# Designing a helical minibinder against a MarR family regulator

The target was a DNA-binding transcriptional regulator of the MarR family, and its largely helical site posed a problem of mixed chemistry. Aromatic and aliphatic groups lay among acidic and basic side chains, so a binder had to cover nonpolar surface without leaving buried charges unpaired.

Target sequence: MKHRLVYLLNVGHRRLQRWSQARAARGGVTAAQSGLLFFLGTHDGALMSEAAAALDLGAPGMSGLADRTERAGLIERRADENDGRASRLWLTDAGRSARQRAKAGMTDLNARLTEGFTEAEIDVVARWLTSLQTRFPVAGDEGDGGDGGDERDERDD

Starting binder, 67 residues: SKLEKELEKAEKAYDKAALKFLKQIADFLKKDKNLEDNDDFYVTVFTGMDKLQKLEKKIEKLEKELQ

Here is the predicted structure of the unmutated complex.
Amino acid sequence: MKHRLVYLLNVGHRRLQRWSQARAARGGVTAAQSGLLFFLGTHDGALMSEAAAALDLGAPGMSGLADRTERAGLIERRADENDGRASRLWLTDAGRSARQRAKAGMTDLNARLTEGFTEAEIDVVARWLTSLQTRFPVAGDEGDGGDGGDERDERDD
Amino acid sequence: SKLEKELEKAEKAYDKAALKFLKQIADFLKKDKNLEDNDDFYVTVFTGMDKLQKLEKKIEKLEKELQ
Repeated sequence: MKHRLVYLLNVGHRRLQRWSQARAARGGVTAAQSGLLFFLGTHDGALMSEAAAALDLGAPGMSGLADRTERAGLIERRADENDGRASRLWLTDAGRSARQRAKAGMTDLNARLTEGFTEAEIDVVARWLTSLQTRFPVAGDEGDGGDGGDERDERDD
Repeated sequence: SKLEKELEKAEKAYDKAALKFLKQIADFLKKDKNLEDNDDFYVTVFTGMDKLQKLEKKIEKLEKELQ
């Protein structure tokens, strides 16, 4: 066999994750924070519950993310006028700037990922990766929404 | 053991999150050729990256505790 595809996929994923973490450590925002900033870019003033749903986070995970992002000066949190127990999130000017930097970082990542390959070659890779979903079905693909591990995504540290 | 069951649960959660992420990315690739200006695509990418990253760290921690 010419290529060890499972090995290559795992190594590639780990290298991308490490690269992303190093960029965050050099003064960038984390992946979680970037997701929140992009959501608020088109949903400024959204409820925390709306942001949690969009980011697929439980309430404690969303609260922790909001706390860290507010401490960084990238969002503001205000109580909802109609329900004082609910909070709404707004981008600051710094948050809008951080969102633009995160977008530029993704453009750079995309350029790195495709460098040296034609569009046709990338289309083949994309088709192959997409096909893995149908070739290796798992028991919880559509009807198993009740796995007990999803609440653990609240850990942001 | 309890740690072995926790590791197995985390590995299943990782596989489920990875499959969901791939399905979401594939759906965007089919629908929109100008993904650079699609904010929903960026939300999906960053949310998926974060979830997989957290699960990978949890798996690594559990593997070390079992050694």

All structures and binding effects here are model predictions, and experiments might show otherwise. Every mutation was made in the binder, and each mutant was compared with the parent, the best design up to that point.

## 1. K9N+A17V+G48A+K51H

The K9N+A17V+G48A+K51H mutant was predicted to bind better and became the parent. In the binder's second helix, Lys51 had formed a salt bridge with target Asp56. His51 instead packed against that residue and hydrogen-bonded to the target backbone at Leu55 and Asp56. In the first helix, Asn9 removed a positive charge that had sat near target Arg152.

Binder positions 17 and 48 made no lasting target contact before or after, though alanine generally stabilizes a helix relative to glycine. No single mutation could be credited.

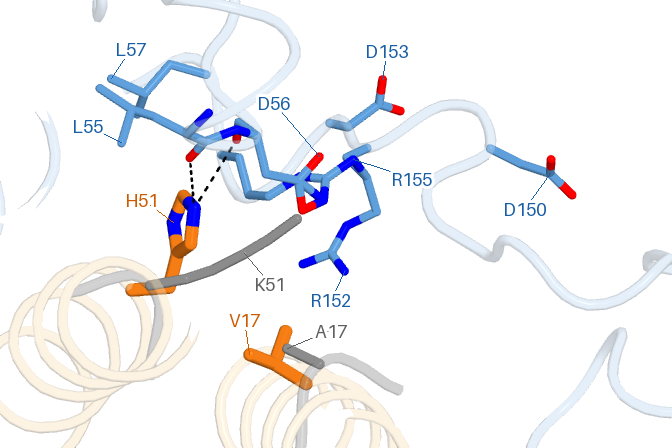
K51H and A17V, with target Leu55, Asp56 and Arg155 among the residues drawn; close-ups show old side chains in gray, new ones in orange and target residues in blue. In every panel, a dashed line is a polar contact in that particular model; the text counts only contacts that most of the models share.

## 2. E36R+K57P

E36R+K57P underperformed in silico and was dropped. Binder loop position 36 only grazed target Lys103 as either glutamate or arginine. Pro57 lost the faint contact that binder Lys57 had made with target Gln21, and the binder shifted. Proline may have distorted the second helix, or the charge reversal may have been unfavorable near a lysine.

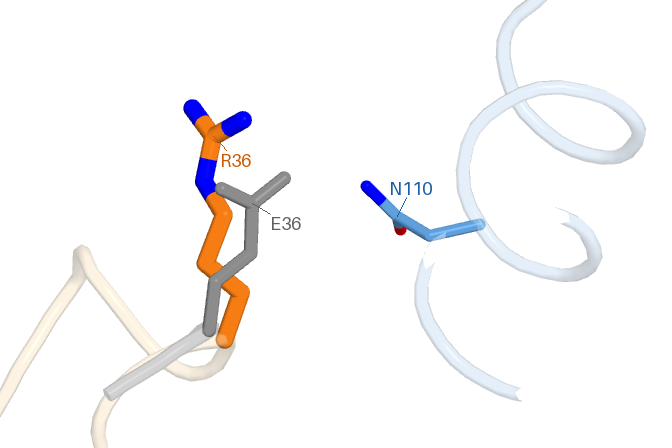
E36R with target Asn110.

## 3. L19V+E56D

Predicted binding was about the same with L19V+E56D, so the parent stayed. Binder Leu19 had brushed target Val138, a contact valine lacked. Binder Glu56 had lightly touched target Arg14 and Gln17, while the shorter aspartate reached only Gln17. These marginal contacts apparently contributed little.

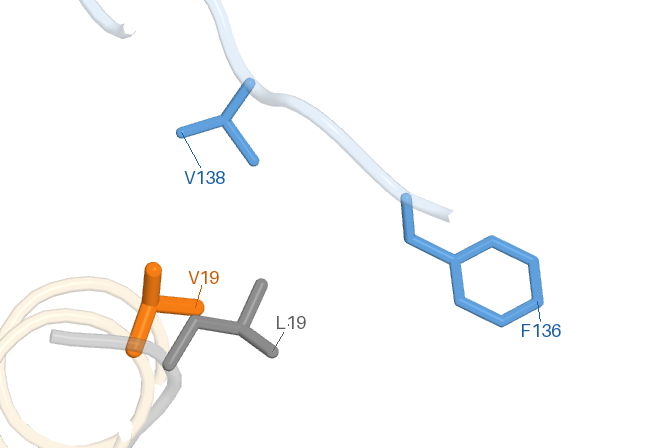
L19V with target Phe136 and Val138.

## 4. L22G

L22G performed on a par with the parent in silico and was not kept. Removing this first-helix side chain exchanged a faint contact with target Leu129 for one with target Gln133. Elsewhere, binder Glu56 gained a hydrogen bond to target His13. The leucine's bulk seemed dispensable.

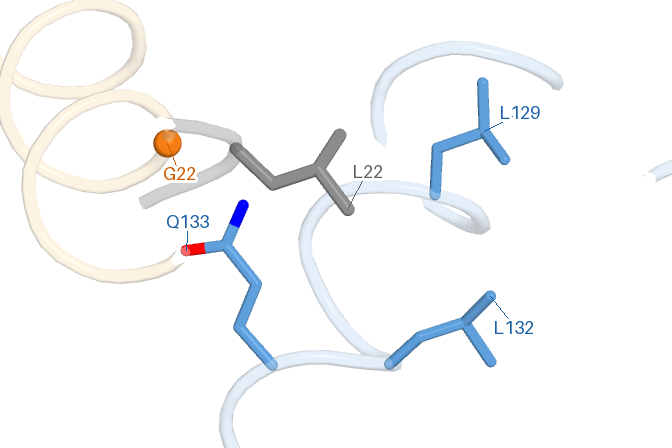
L22G with target Leu129, Leu132 and Gln133.

## 5. K20R+L22Y+K23T+D50I

The K20R+L22Y+K23T+D50I mutant was predicted to bind far worse, could not be placed reliably on the target, and was discarded. In the parent, Lys20 had paired with target Asp56, Leu22 had grazed target Leu129, Lys23 had packed against target Gln133, and Asp50 had rested on target Ala31 and Ala32. Bulk at binder position 22 or a branched side chain at 50 might have fitted poorly, but the cause was not isolated.

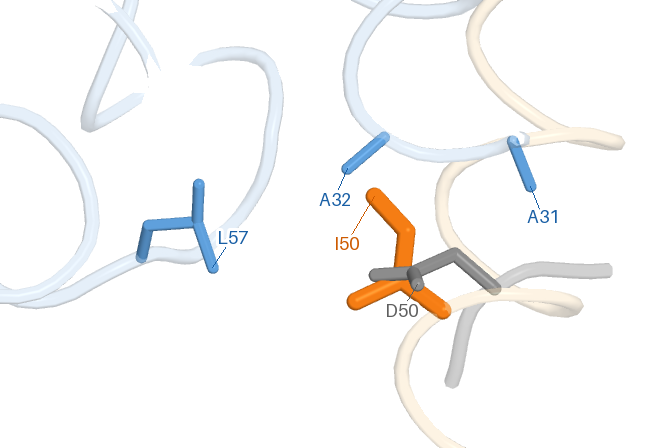
D50I with target Ala31, Ala32 and Leu57.

## 6. F46L

F46L underperformed by a wide margin in silico and was rejected, with no dependable bound arrangement emerging. Binder Phe46, in the second helix, had packed against target Ala31, Ser34, Gly35, Phe38 and Met106. Small residues such as glycine and alanine leave room for a flat ring to lie against a helix. Leucine is also hydrophobic, but probably could not fill that space.

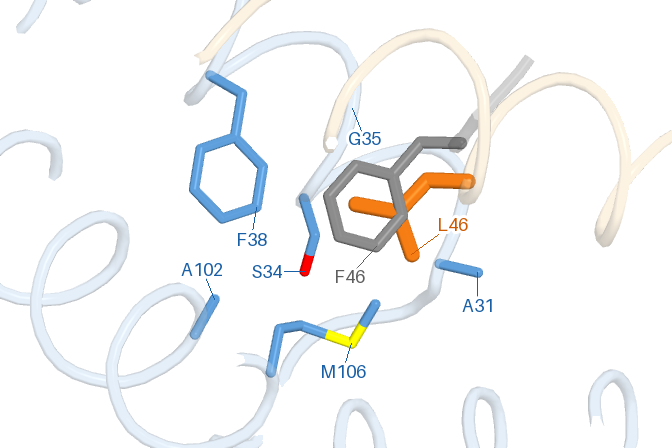
F46L with target Ala31, Ser34, Gly35, Phe38, Ala102 and Met106.

## 7. H51Q

H51Q left predicted binding essentially unchanged, and histidine was retained. Binder Gln51 hydrogen-bonded to target Asp56, replacing the histidine's packing and its bonds to the target backbone at Leu55 and Asp56. Either polar side chain appeared adequate beside this target loop.

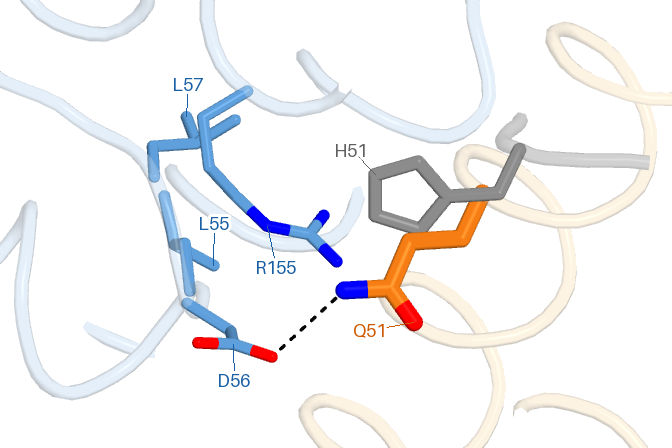
H51Q with target Leu55, Asp56, Leu57 and Arg155.

## 8. L52N

The L52N mutant matched the parent in silico and was not carried forward. Binder Leu52 had skimmed target His13 and Gln17, whereas asparagine hydrogen-bonded to His13. The binder moved, bringing its Phe21 against target His13, Leu16 and Gln17. However, binder Lys20 lost its salt bridge with target Asp56, and binder His51 lost its bond to the backbone of target Leu55. Gains and losses may have cancelled.

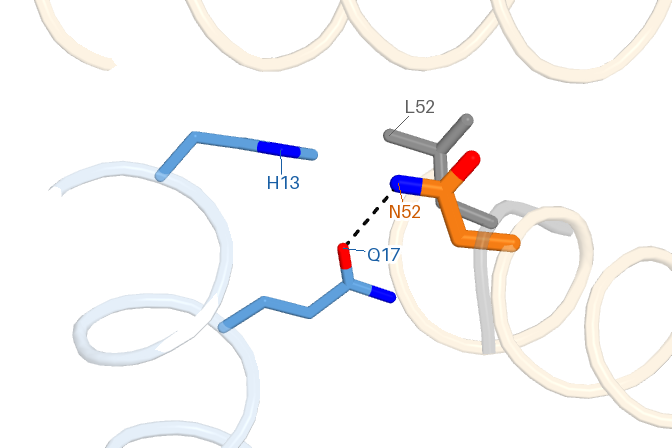
L52N with target His13 and Gln17.

## 9. Y14D+F46W+H51R+L52Y

Y14D+F46W+H51R+L52Y was predicted to bind much worse and was set aside, having yielded no credible complex. It replaced binder Tyr14, which had hydrogen-bonded to target His13, along with the closely packed Phe46, the backbone-bonding His51 and the peripheral Leu52. Tryptophan may have been too large for the space around target Gly35. That would fit the shape sensitivity suggested by F46L, although the other mutations could also have contributed.

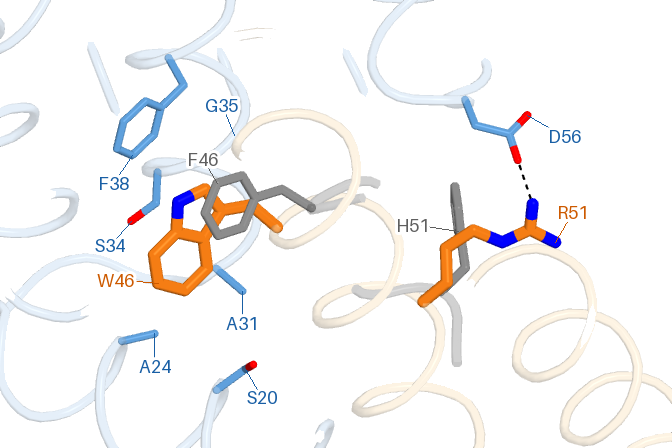
F46W and H51R with target Ala31, Ser34, Gly35, Phe38 and Asp56.

## 10. V43M

With V43M, predicted binding hardly moved, and valine stayed. Binder Val43, in the second helix, had packed on target Phe38 and Phe39. Methionine kept Phe39 and reached target Gly35 and Leu55, but left Phe38, while binder Phe46 lost its packing on Gly35. The flexible chain seemed to redistribute contacts without improving the fit.

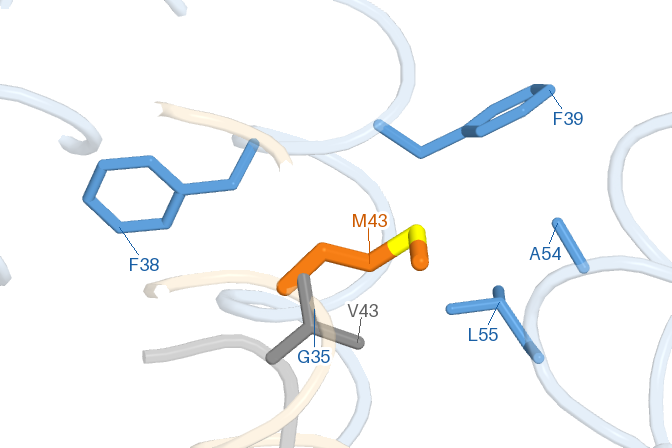
V43M with target Gly35, Phe38, Phe39, Ala54 and Leu55.

## 11. L22S

L22S outperformed the parent in silico and replaced it. The binder shifted, and its Ser22 lightly touched target Gln133, where leucine had grazed target Leu129. So faint a contact did not explain the gain. Since glycine had been neutral, a small polar group may have mattered more than simply removing bulk.

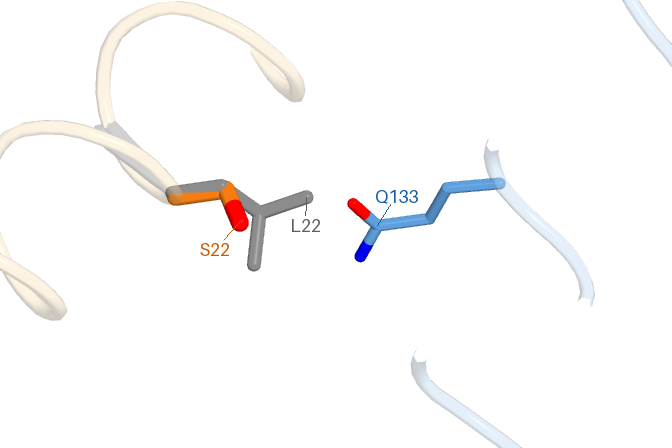
L22S beside target Gln133, with the old binder laid onto the new pose.

## 12. V43L+V45L+H51W+E56H

The V43L+V45L+H51W+E56H mutant was predicted to bind worse and was not adopted. Binder Leu43 traded target Phe38 for Gly35 and Leu55 while keeping Phe39, and binder Leu45 packed on target Met106, which valine had only brushed. Binder Trp51 lay against target Arg155, giving up the bonds to the target backbone at Leu55 and Asp56. Binder His56 grazed target Gln21, losing the glutamate's hydrogen bond to target Gln17. The added nonpolar contact plausibly failed to repay the lost polar interactions.

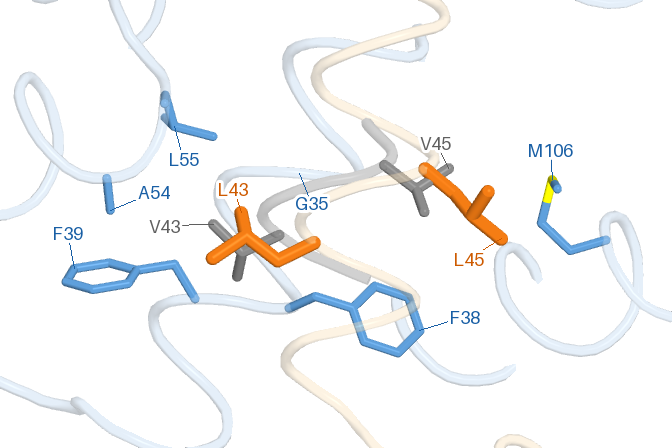
V43L and V45L with target Gly35, Phe38, Phe39, Leu55 and Met106.

## 13. V43Y

In silico, V43Y underperformed, leaving the parent in place. Tyrosine kept the valine's contacts with target Phe38 and Phe39 and added target Gly35 and Ala54. Touching more of the target did not help, perhaps because the rigid ring crowded the patch or its hydroxyl was poorly accommodated.

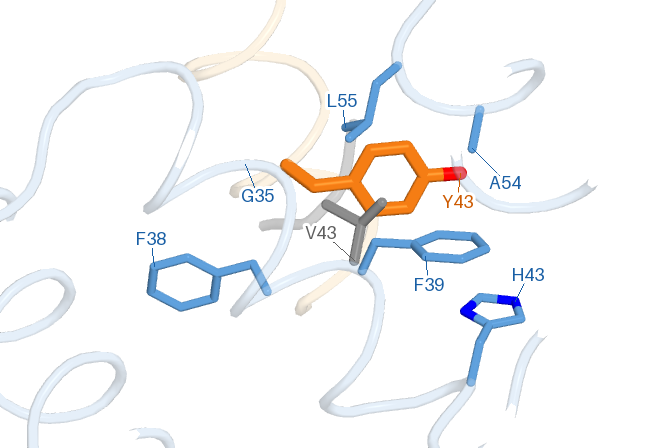
V43Y with target Gly35, Phe38, Phe39 and Ala54.

## 14. N38D

N38D made no appreciable difference to predicted binding and was not retained. Neither side chain at this binder loop position made steady contact with the target, so the added charge presumably had little to act on.

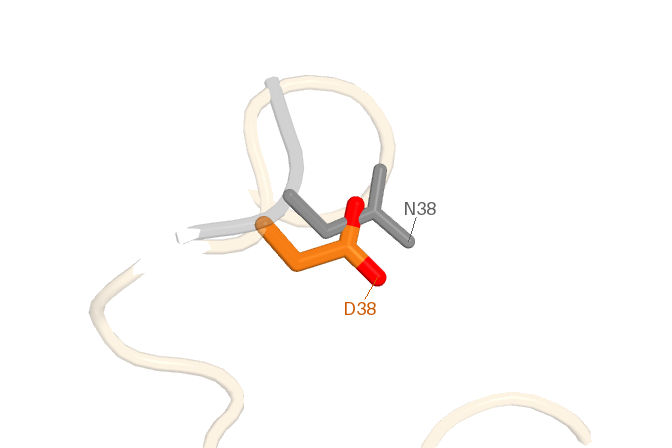
N38D, with no target residue close enough to be drawn.

## 15. V43N

V43N was predicted to bind worse and was rejected. Asparagine packed on target Phe38 and Phe39 just as valine had. The likely cost was chemical, since an amide held against aromatic rings gives up water without finding good hydrogen-bond partners.

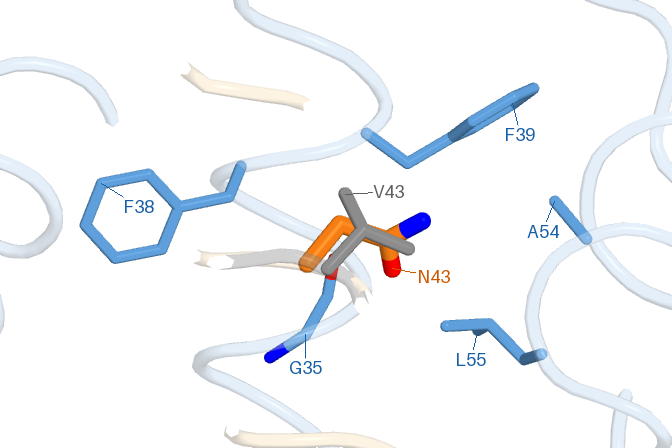
V43N with target Phe38, Phe39 and Leu55.

## 16. D39Y+V43P

D39Y+V43P severely underperformed in silico and was discarded, its placement on the target left uncertain. Binder Asp39 had packed on target Phe38 and Thr42 and formed a salt bridge with target Arg99, which tyrosine could not reproduce. Proline risked bending the second helix where binder Val43 had met target Phe38 and Phe39. Either change could have been responsible.

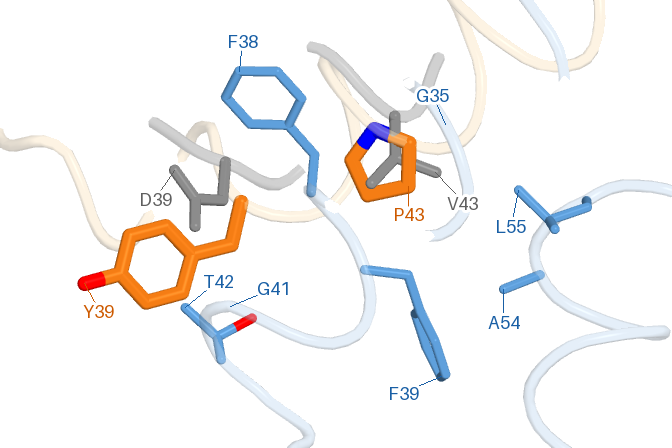
D39Y and V43P with target Phe38, Phe39 and Thr42, the mutant laid onto the earlier design's pose.

## 17. L29E+D37N

The L29E+D37N mutant was predicted to bind better and became the parent. Binder position 29, in the first helix, had no persistent target contact with either side chain. In the binder's loop, Asn37 hydrogen-bonded to target Lys103, replacing the aspartate's salt bridge. Binder Leu19 gained packing on target Gln133, while binder Phe46 lost it on target Ala102. A neutral amide is cheaper to desolvate than a carboxylate, which may have helped, but neither mutation was tested alone.

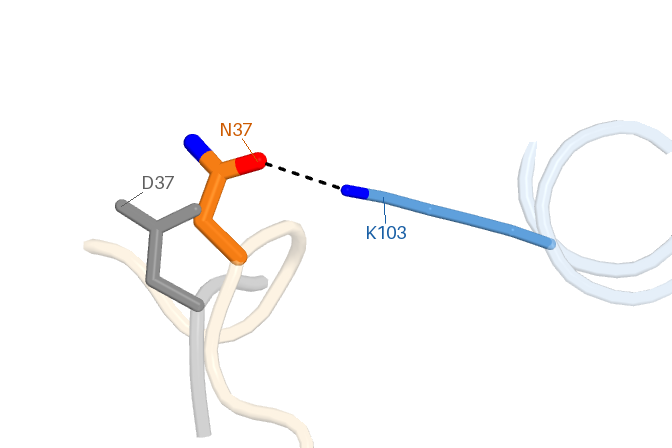
D37N with target Lys103.

## 18. D50E

D50E underperformed the parent in silico, so aspartate remained. Binder Asp50 had packed on target Ala31 and Ala32, whereas glutamate kept only Ala32. Binder Leu19 also lost its packing on target Gln133. With the charge unchanged, the extra length probably fitted poorly against the alanines.

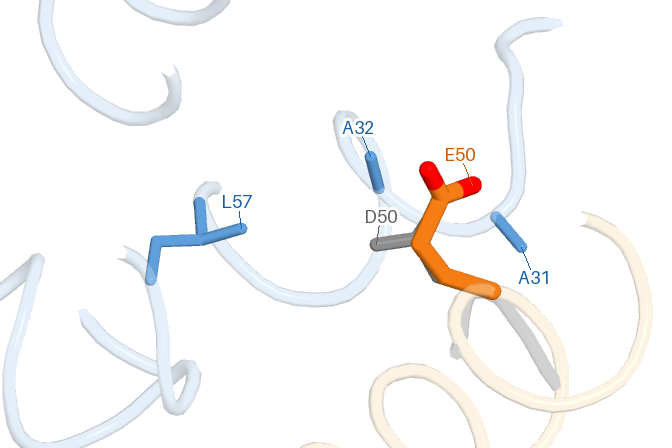
D50E with target Ala31, Ala32 and Leu57.

## 19. K58M

Predicted binding for K58M was comparable to the parent's, and lysine was kept. Neither side chain at this second-helix position engaged the target steadily. Binder Leu19 lost packing on target Gln133 and binder Asp39 on target Phe38, suggesting that those contacts mattered little.

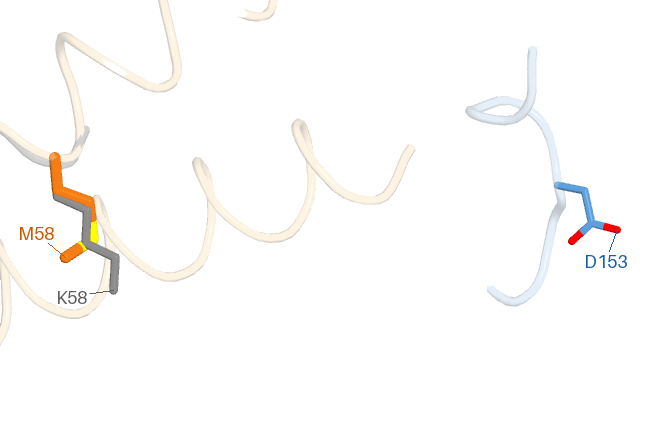
K58M with target Asp153.

## The final design

The best design came from trial 17 and carried K9N+A17V+L22S+L29E+D37N+G48A+K51H. It was predicted to bind far better than the starting binder, with a confidently modelled interface.

Final sequence: SKLEKELENAEKAYDKVALKFSKQIADFEKKDKNLENNDDFYVTVFTAMDHLQKLEKKIEKLEKELQ

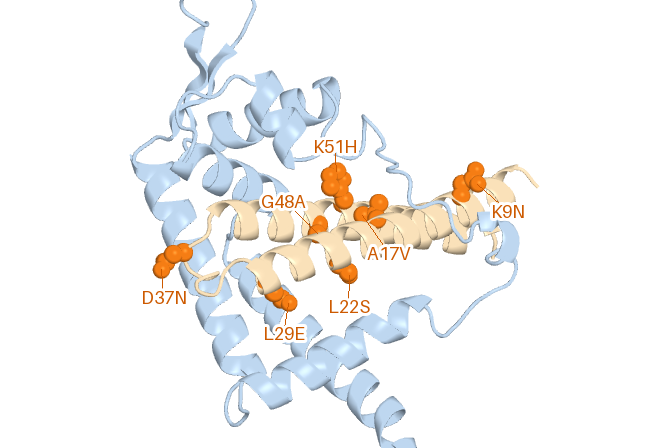
The final complex, with the target in pale blue, the binder in pale orange and side chains that differ from the start as orange spheres.

## What this target wants from a binder

The predictions favored a helix presenting Phe46 to the target patch formed by Ala31, Ser34, Gly35, Phe38 and Met106. Beside it, binder position 43 suited valine or flexible methionine against target Phe39, and position 50 preferred aspartate to glutamate against the target alanines. Binder Tyr42, Thr47 and Met49 added packing but were never varied.

Around this core, the favored design was polar. Binder position 51 accepted histidine or glutamine near target Asp56, and position 22 favored serine, which hydrogen-bonded to target Gln133 in the final model. Binder Glu36 and Asn37 bonded to target Lys103. Salt bridges joined binder Asp39, Lys20 and Lys12 to target Arg99, Asp56 and Asp144, respectively, though their individual value was not established.

The predictions argued against leucine at binder position 46, tyrosine or asparagine at 43, and glutamate at 50. Tryptophan at 46 or 51 and proline in the second helix were also suspect, though seen only alongside other mutations. Overall, the predictions rewarded suitable shape and polarity more than additional contact.